# Side-chain swaps in a minibinder against a bacterial transcriptional regulator

The starting design is a helical minibinder of 69 residues, set against a transcriptional regulator from Pseudomonadota. All structures and outcomes described here are computed, and none rests on a measured affinity.

Target sequence: MRSRHSVTDPNADTGINRAGHPSEFSKSESTTPQLFDERNRSVAWLIRSVFRLYTAQLQHLVTREGVTIGHWYYLRVLAEQDGLVQRELSKRVGIAATTAVPALDDMERHGLVLRQRDPKDRRRICVFLTVKGRRLLDEILPSVIALLEQSTSGVSSKDMKTFFKVLNLITENLKEYSSDIVDID

Starting binder sequence: MFEEYFEELKRLLEAGDFKGFLEKRKELVDAFIKDNFKDKKLEEEYDKRLASLVIEYRAEEEARKKKKQ

The binder meets the target with its second and third helices. On the second, Arg25 forms a salt bridge with target Asp82, while Phe32 and Ile33 rest against Val131 and Arg134 in a target helix. On the third, Glu43 pairs with target Arg135, and Asp47 hydrogen-bonds to the backbone of target Val131.

Farther along the third helix, binder Ala51, Val54 and Ile55 cover Phe128 on a target strand, and Ser52 hydrogen-bonds to target Gln116. Binder Arg58 bonds to the backbone of target Asp82 and Gly83, and binder Glu62 pairs with target Arg124.

Each design below is built from, and compared with, the best one so far, called the parent sequence.

## Arginine 25 to glutamate, glutamate 43 to aspartate

This design is predicted to bind far worse, and the parent sequence stays. No reliable placement on the target emerges, so only the old contacts can guide an explanation. Binder Arg25 pairs with target Asp82, which a glutamate would repel. Binder Glu43 reaches target Val131 and Arg135, and aspartate is one carbon shorter. The charge reversal is the likelier cause, but the swaps are not tested separately.

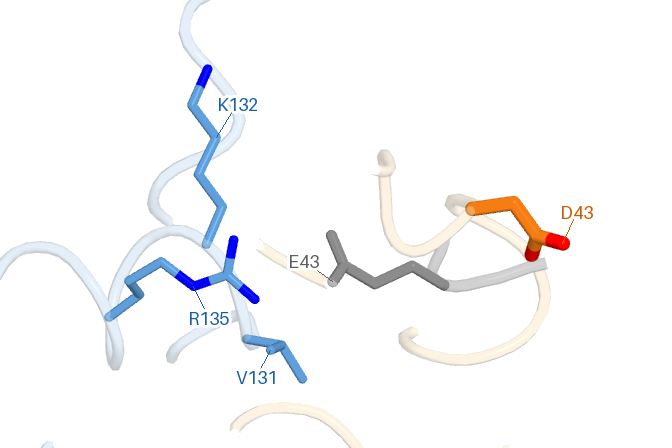
The swap of binder glutamate 43 to aspartate near target Val131, Lys132 and Arg135, with the old side chain in gray, the new one in orange and the target's residues in blue. Each close-up shows one of several predicted models, with close polar atoms joined by dashes; the description keeps to bonds found in a majority of the models.

## Isoleucine 33 to valine, glutamate 43 to arginine, alanine 51 to glutamate

The calculation strongly disfavors these swaps, and they are dropped. Again the binder has no dependable position. Valine offers target Arg134 less surface than isoleucine, arginine at 43 would face the like charge of target Arg135, and glutamate at 51 would push a carboxylate against the ring of target Phe128. Any of these could contribute.

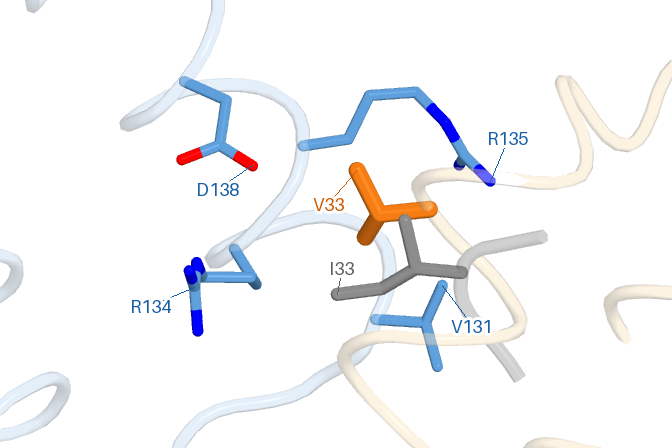
Binder isoleucine 33 to valine, with target Val131, Arg134, Arg135 and Asp138.

## Phenylalanine 37 to leucine, glutamate 60 to threonine

The result is expected to be a much weaker binder and is set aside. Its placement is uncertain, and the old contacts do not explain why: binder Phe37, in a loop, only grazes target Arg135, and Glu60, in the third helix, only grazes target Lys120. The swaps may disturb the binder's own structure, since threonine suits helices poorly and leucine fills less space than phenylalanine.

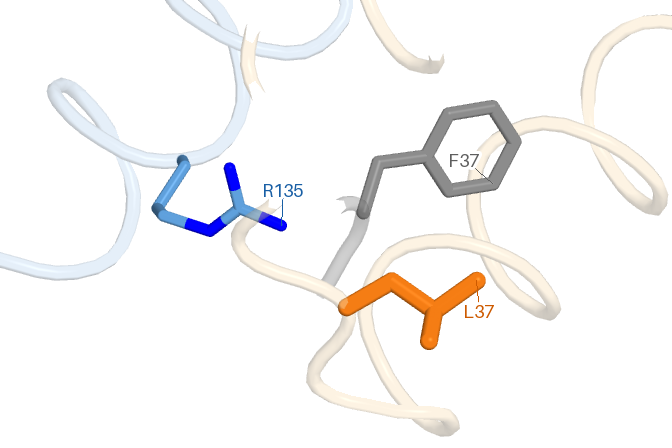
Binder phenylalanine 37 to leucine, beside target Arg135.

## Isoleucine 33 to methionine, aspartate 35 to histidine, serine 52 to lysine

Together these swaps are predicted to strengthen binding, and all three enter the parent sequence. Where Ile33 lies against target Arg134, Met33 also lies against Arg135 and bonds to it through the binder's backbone. A long, flexible side chain plausibly fits well along the hydrocarbon stems of these arginines.

In the neighboring loop, His35 makes a backbone hydrogen bond to target Arg135, whereas Asp35 has no lasting contact. Lys52 bonds to target Gln116 through its backbone, replacing the serine's bond. The gain belongs to the group as a whole.

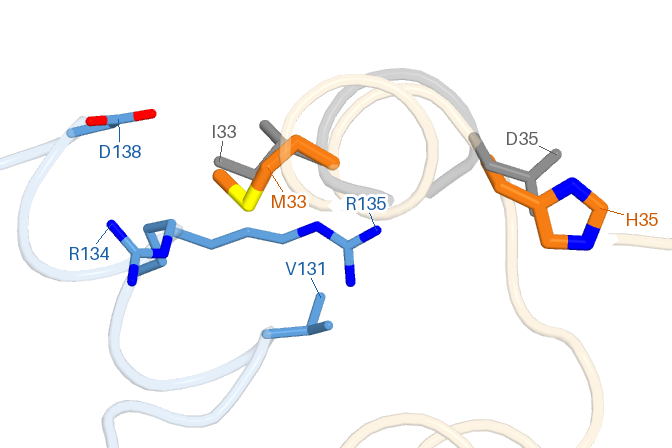
Binder isoleucine 33 to methionine and aspartate 35 to histidine, with target Val131, Arg134, Arg135 and Asp138.

## Phenylalanine 37 to tryptophan, aspartate 47 to leucine, glutamate 62 to glycine

Predicted binding is about the same, so the parent sequence stands. Trp37 only brushes target Val131. Leu47 still rests on target Thr130 but cannot hydrogen-bond to the Val131 backbone, and Gly62 gives up the salt bridge with target Arg124.

Binder Phe32 and His35 also lose contacts with the target helix, while Met33, Lys48 and Ala51 settle against target Val131, Leu114 and Gln116, respectively. The new packing may offset the losses. Neither the bond at 47 nor the charge pair at 62 appears indispensable here.

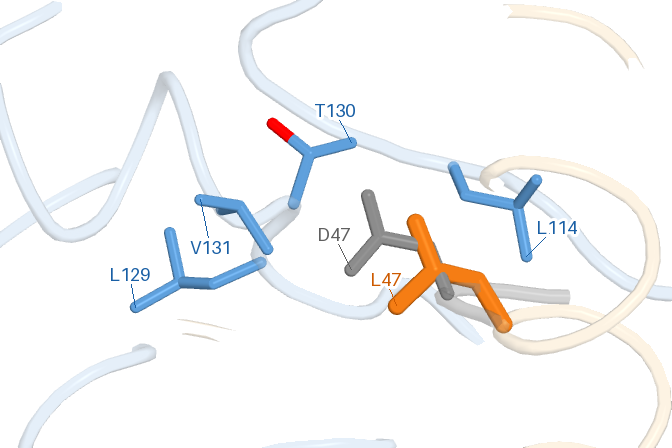
Binder aspartate 47 to leucine, with target Leu114, Leu129, Thr130 and Val131.

## Aspartate 47 to glutamate, lysine 48 to arginine

This pair is favored by the calculation and is carried forward. Glu47 keeps the aspartate's contact with target Thr130 and its bond to the Val131 backbone. The more visible change is at 48, where lysine only skims target Leu114 and Gln116. Arginine lies along Leu114 and hydrogen-bonds to Gln116 and the backbone of Arg115. Its guanidinium group has several donors, which probably suits this exposed strand.

Binder Ala51 and Lys52 now also press against target Gln116, and Met33 against Val131. The predicted gain comes even though binder Phe32, His35 and Glu43 lose their polar links to target Arg135.

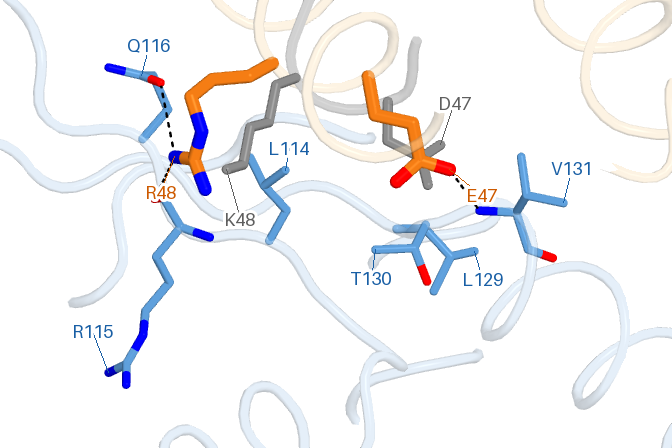
Binder aspartate 47 to glutamate and lysine 48 to arginine, with target Leu114, Arg115, Gln116, Leu129, Thr130 and Val131.

## Valine 29 to isoleucine, arginine 58 to glutamine

The design is expected to be a stronger binder and becomes the parent sequence. The contacts do not show why, since both positions keep their partners: Ile29 sits against target Arg134, and Gln58 bonds to the backbone of target Gly83. Isoleucine may fill the space more snugly, and glutamine may help by donating the bond without bringing a positive charge near target Arg124.

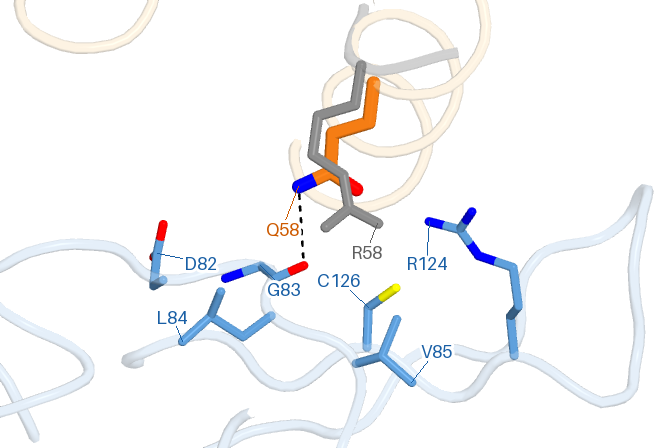
Binder arginine 58 to glutamine, with target Asp82, Gly83, Leu84, Val85, Arg124 and Cys126.

## Alanine 51 to asparagine, glutamate 62 to proline

These swaps are expected to hurt severely and are not kept. The binder shifts to a different position, with Asn51 against target Leu114 and Pro62 against target Pro119. In the parent sequence, Ala51 nestles against target Gln116 and Phe128, where a larger polar group may not fit. Glu62 has only a faint contact with target Arg124 to lose, but proline could distort the third helix.

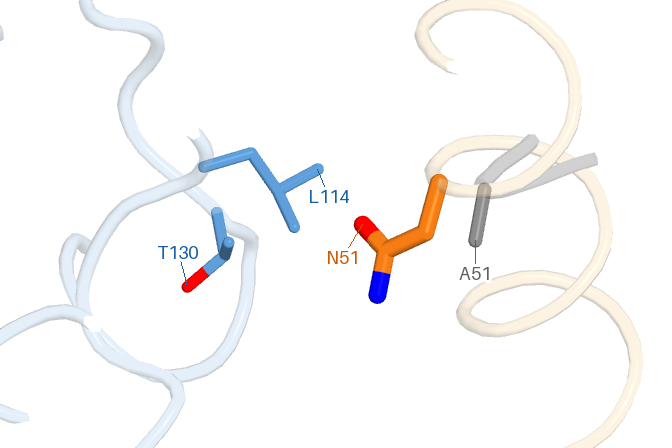
Binder alanine 51 to asparagine near target Leu114 and Thr130, with the old binder laid onto the new pose.

## Glutamate 4 to aspartate, glutamate 27 to alanine

The calculation is essentially indifferent, and the parent sequence is retained. These positions, in the binder's first and second helices, make no persistent contact with the target before or after the swaps.

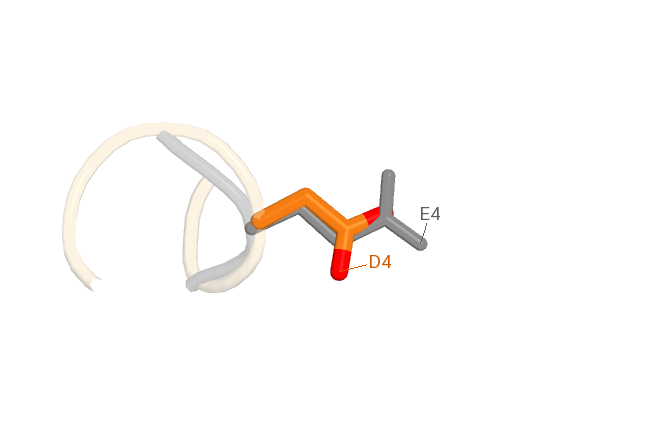
Binder glutamate 4 to aspartate, with no target residue close enough to draw.

## Glutamate 27 to alanine, arginine 64 to alanine

Predicted binding hardly moves, and neither swap is adopted. Binder Arg64, late in the third helix, stays clear of the target, as does Glu27. Alanine is comfortable in helices and removes no steady interface contact at either position.

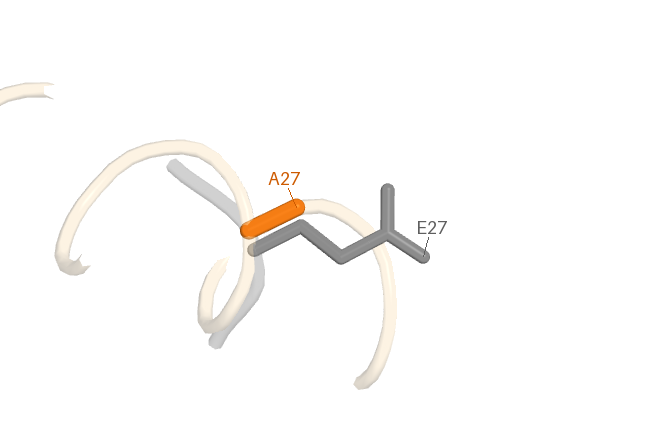
Binder glutamate 27 to alanine, with no target residue near enough to show.

## Phenylalanine 32 to tryptophan, alanine 51 to glycine

This design is predicted to bind much worse and is discarded. The binder again sits differently. Trp32 still meets target Val131, but Gly51 leaves Gln116 and Phe128 and only skims Leu114. Glycine removes the methyl group that fills this spot and tends to loosen a helix, though the bulkier tryptophan could also displace the binder.

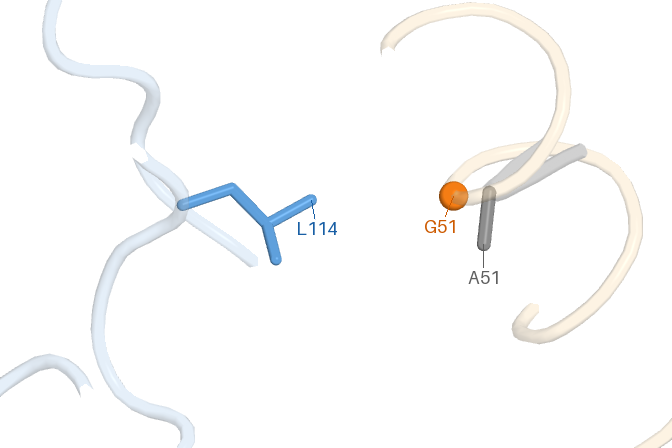
Binder alanine 51 to glycine near target Leu114, with the old binder superimposed on the new pose.

## Asparagine 36 to aspartate, glutamate 45 to serine

The pair is expected neither to help nor to hurt, leaving the parent sequence in place. Binder position 36, in the loop, and 45, in the third helix, lie close in sequence to interface residues, yet neither holds a contact with the target in either design.

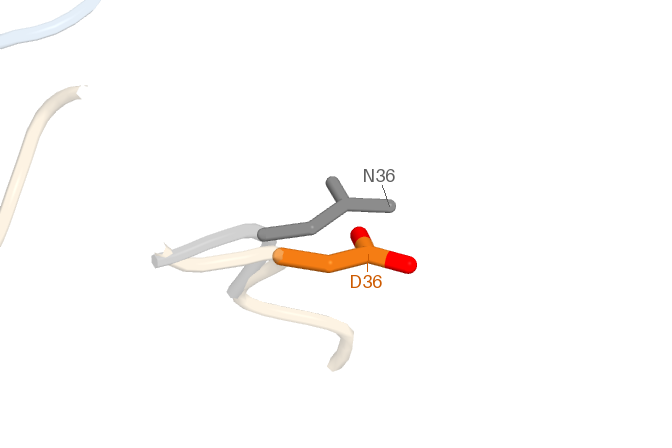
Binder asparagine 36 to aspartate, with no target residue within drawing range.

## Lysine 34 to alanine, alanine 59 to glycine

The predicted outcome is about level with the parent sequence, which stays. Neither helical position engages the target, and added packing of binder Arg48 against target Gln116 brings no clear benefit. Glycine is tolerated here in the third helix, which suggests that any cost at 51 depends on that position's surroundings.

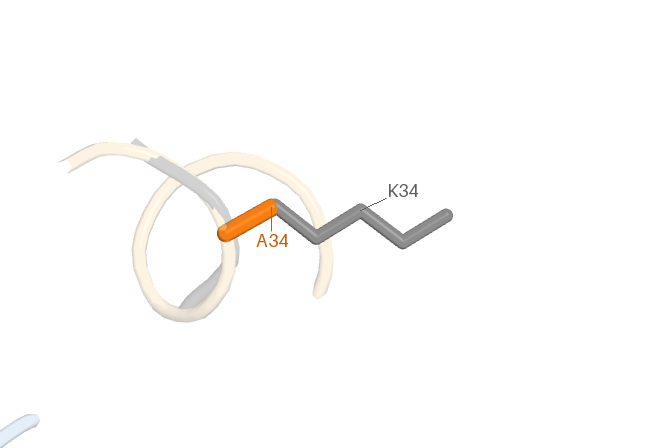
Binder lysine 34 to alanine, with no target residue close enough to draw.

## Glutamate 47 to aspartate, valine 54 to leucine

These swaps are predicted to weaken binding and are left behind. Asp47 keeps target Thr130 and the bond to the Val131 backbone but no longer leans on Val131. Leu54 stays on target Phe128 and also reaches Asp82, an unpromising partner for a hydrocarbon side chain.

Binder Phe32 and Glu43 regain their links to target Arg135, and Arg48 adds a backbone bond to Gln116. However, Met33 loses its packing on Val131 and its bond to Arg135, and Arg48 leaves Leu114. The lost packing may outweigh the new polar contacts, and either swap could be responsible.

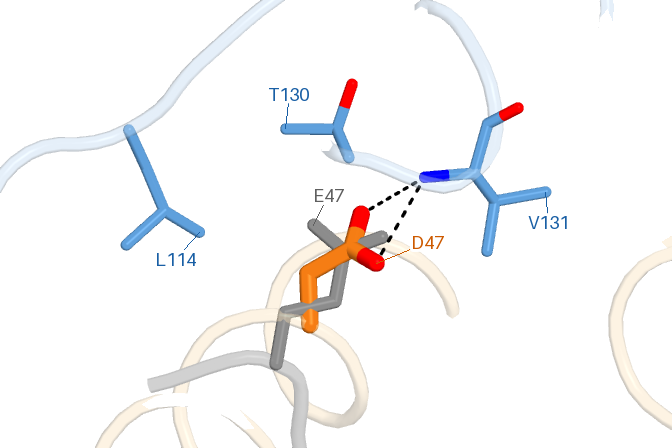
Binder glutamate 47 to aspartate, with target Leu114, Thr130 and Val131.

## Lysine 34 to alanine, glutamate 61 to histidine

The calculation finds no clear difference, and the parent sequence is unchanged. Like position 34, binder position 61 in the third helix has no sustained contact with the target, whichever of the two side chains it carries.

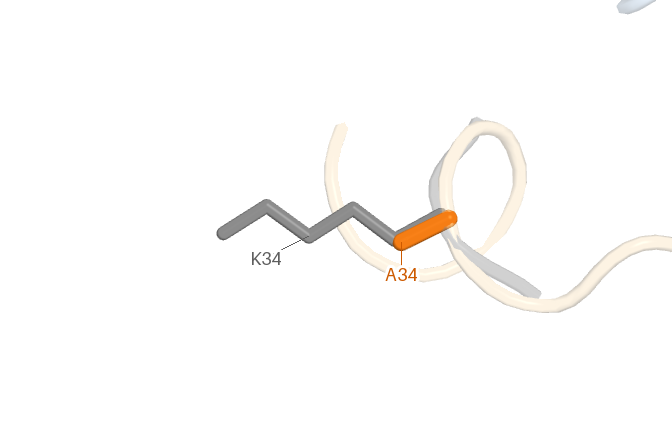
Binder lysine 34 to alanine, again with no target residue near enough to show.

## The resulting design

The best design is the one completed by valine 29 to isoleucine and arginine 58 to glutamine. It also carries Met33, His35, Glu47, Arg48 and Lys52. It is predicted to bind far better than the starting design, with a confidently modelled interface.

Final binder sequence: MFEEYFEELKRLLEAGDFKGFLEKRKELIDAFMKHNFKDKKLEEEYERRLAKLVIEYQAEEEARKKKKQ

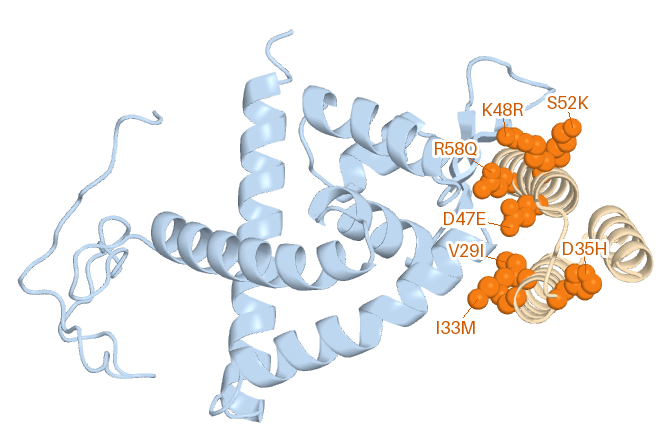
The whole final complex, with the target in pale blue, the binder in pale orange and the side chains that differ from the start as orange spheres.

## What this target wants from a binder

On the target's strands, the predictions favor compact nonpolar side chains. Binder Ala51, Val54 and Ile55 cover Phe128, with Ile55 also reaching Gln116, Asp118 and Cys126. Beside them, the favored design has long side chains that both pack and hydrogen-bond: Arg48 along target Leu114, Arg115 and Gln116, and Glu47 at Thr130 and Val131. Binder Lys52 adds packing against Gln116.

Against the target helix, the predictions favor hydrophobic Ile29, Phe32 and Met33, which between them cover Val131, Arg134 and Arg135. At the target's loop, they favor neutral Gln58 bonding to the Gly83 backbone and Arg25 pairing with Asp82, even though Arg25 lies near the like charge of target Arg134.

The calculations argue against replacing Ala51, as every design that does so suffers a large predicted loss. They also counsel caution over charge reversals at 25 or 43, proline at 62, tryptophan at 32, leucine 37 with threonine 60, and aspartate 47 with leucine 54. Because all swaps come in groups, these preferences are inferences about individual residues. Changes tried away from the interface, at binder positions 4, 27, 34, 36, 45, 59, 61 and 64, leave predicted binding about where it is.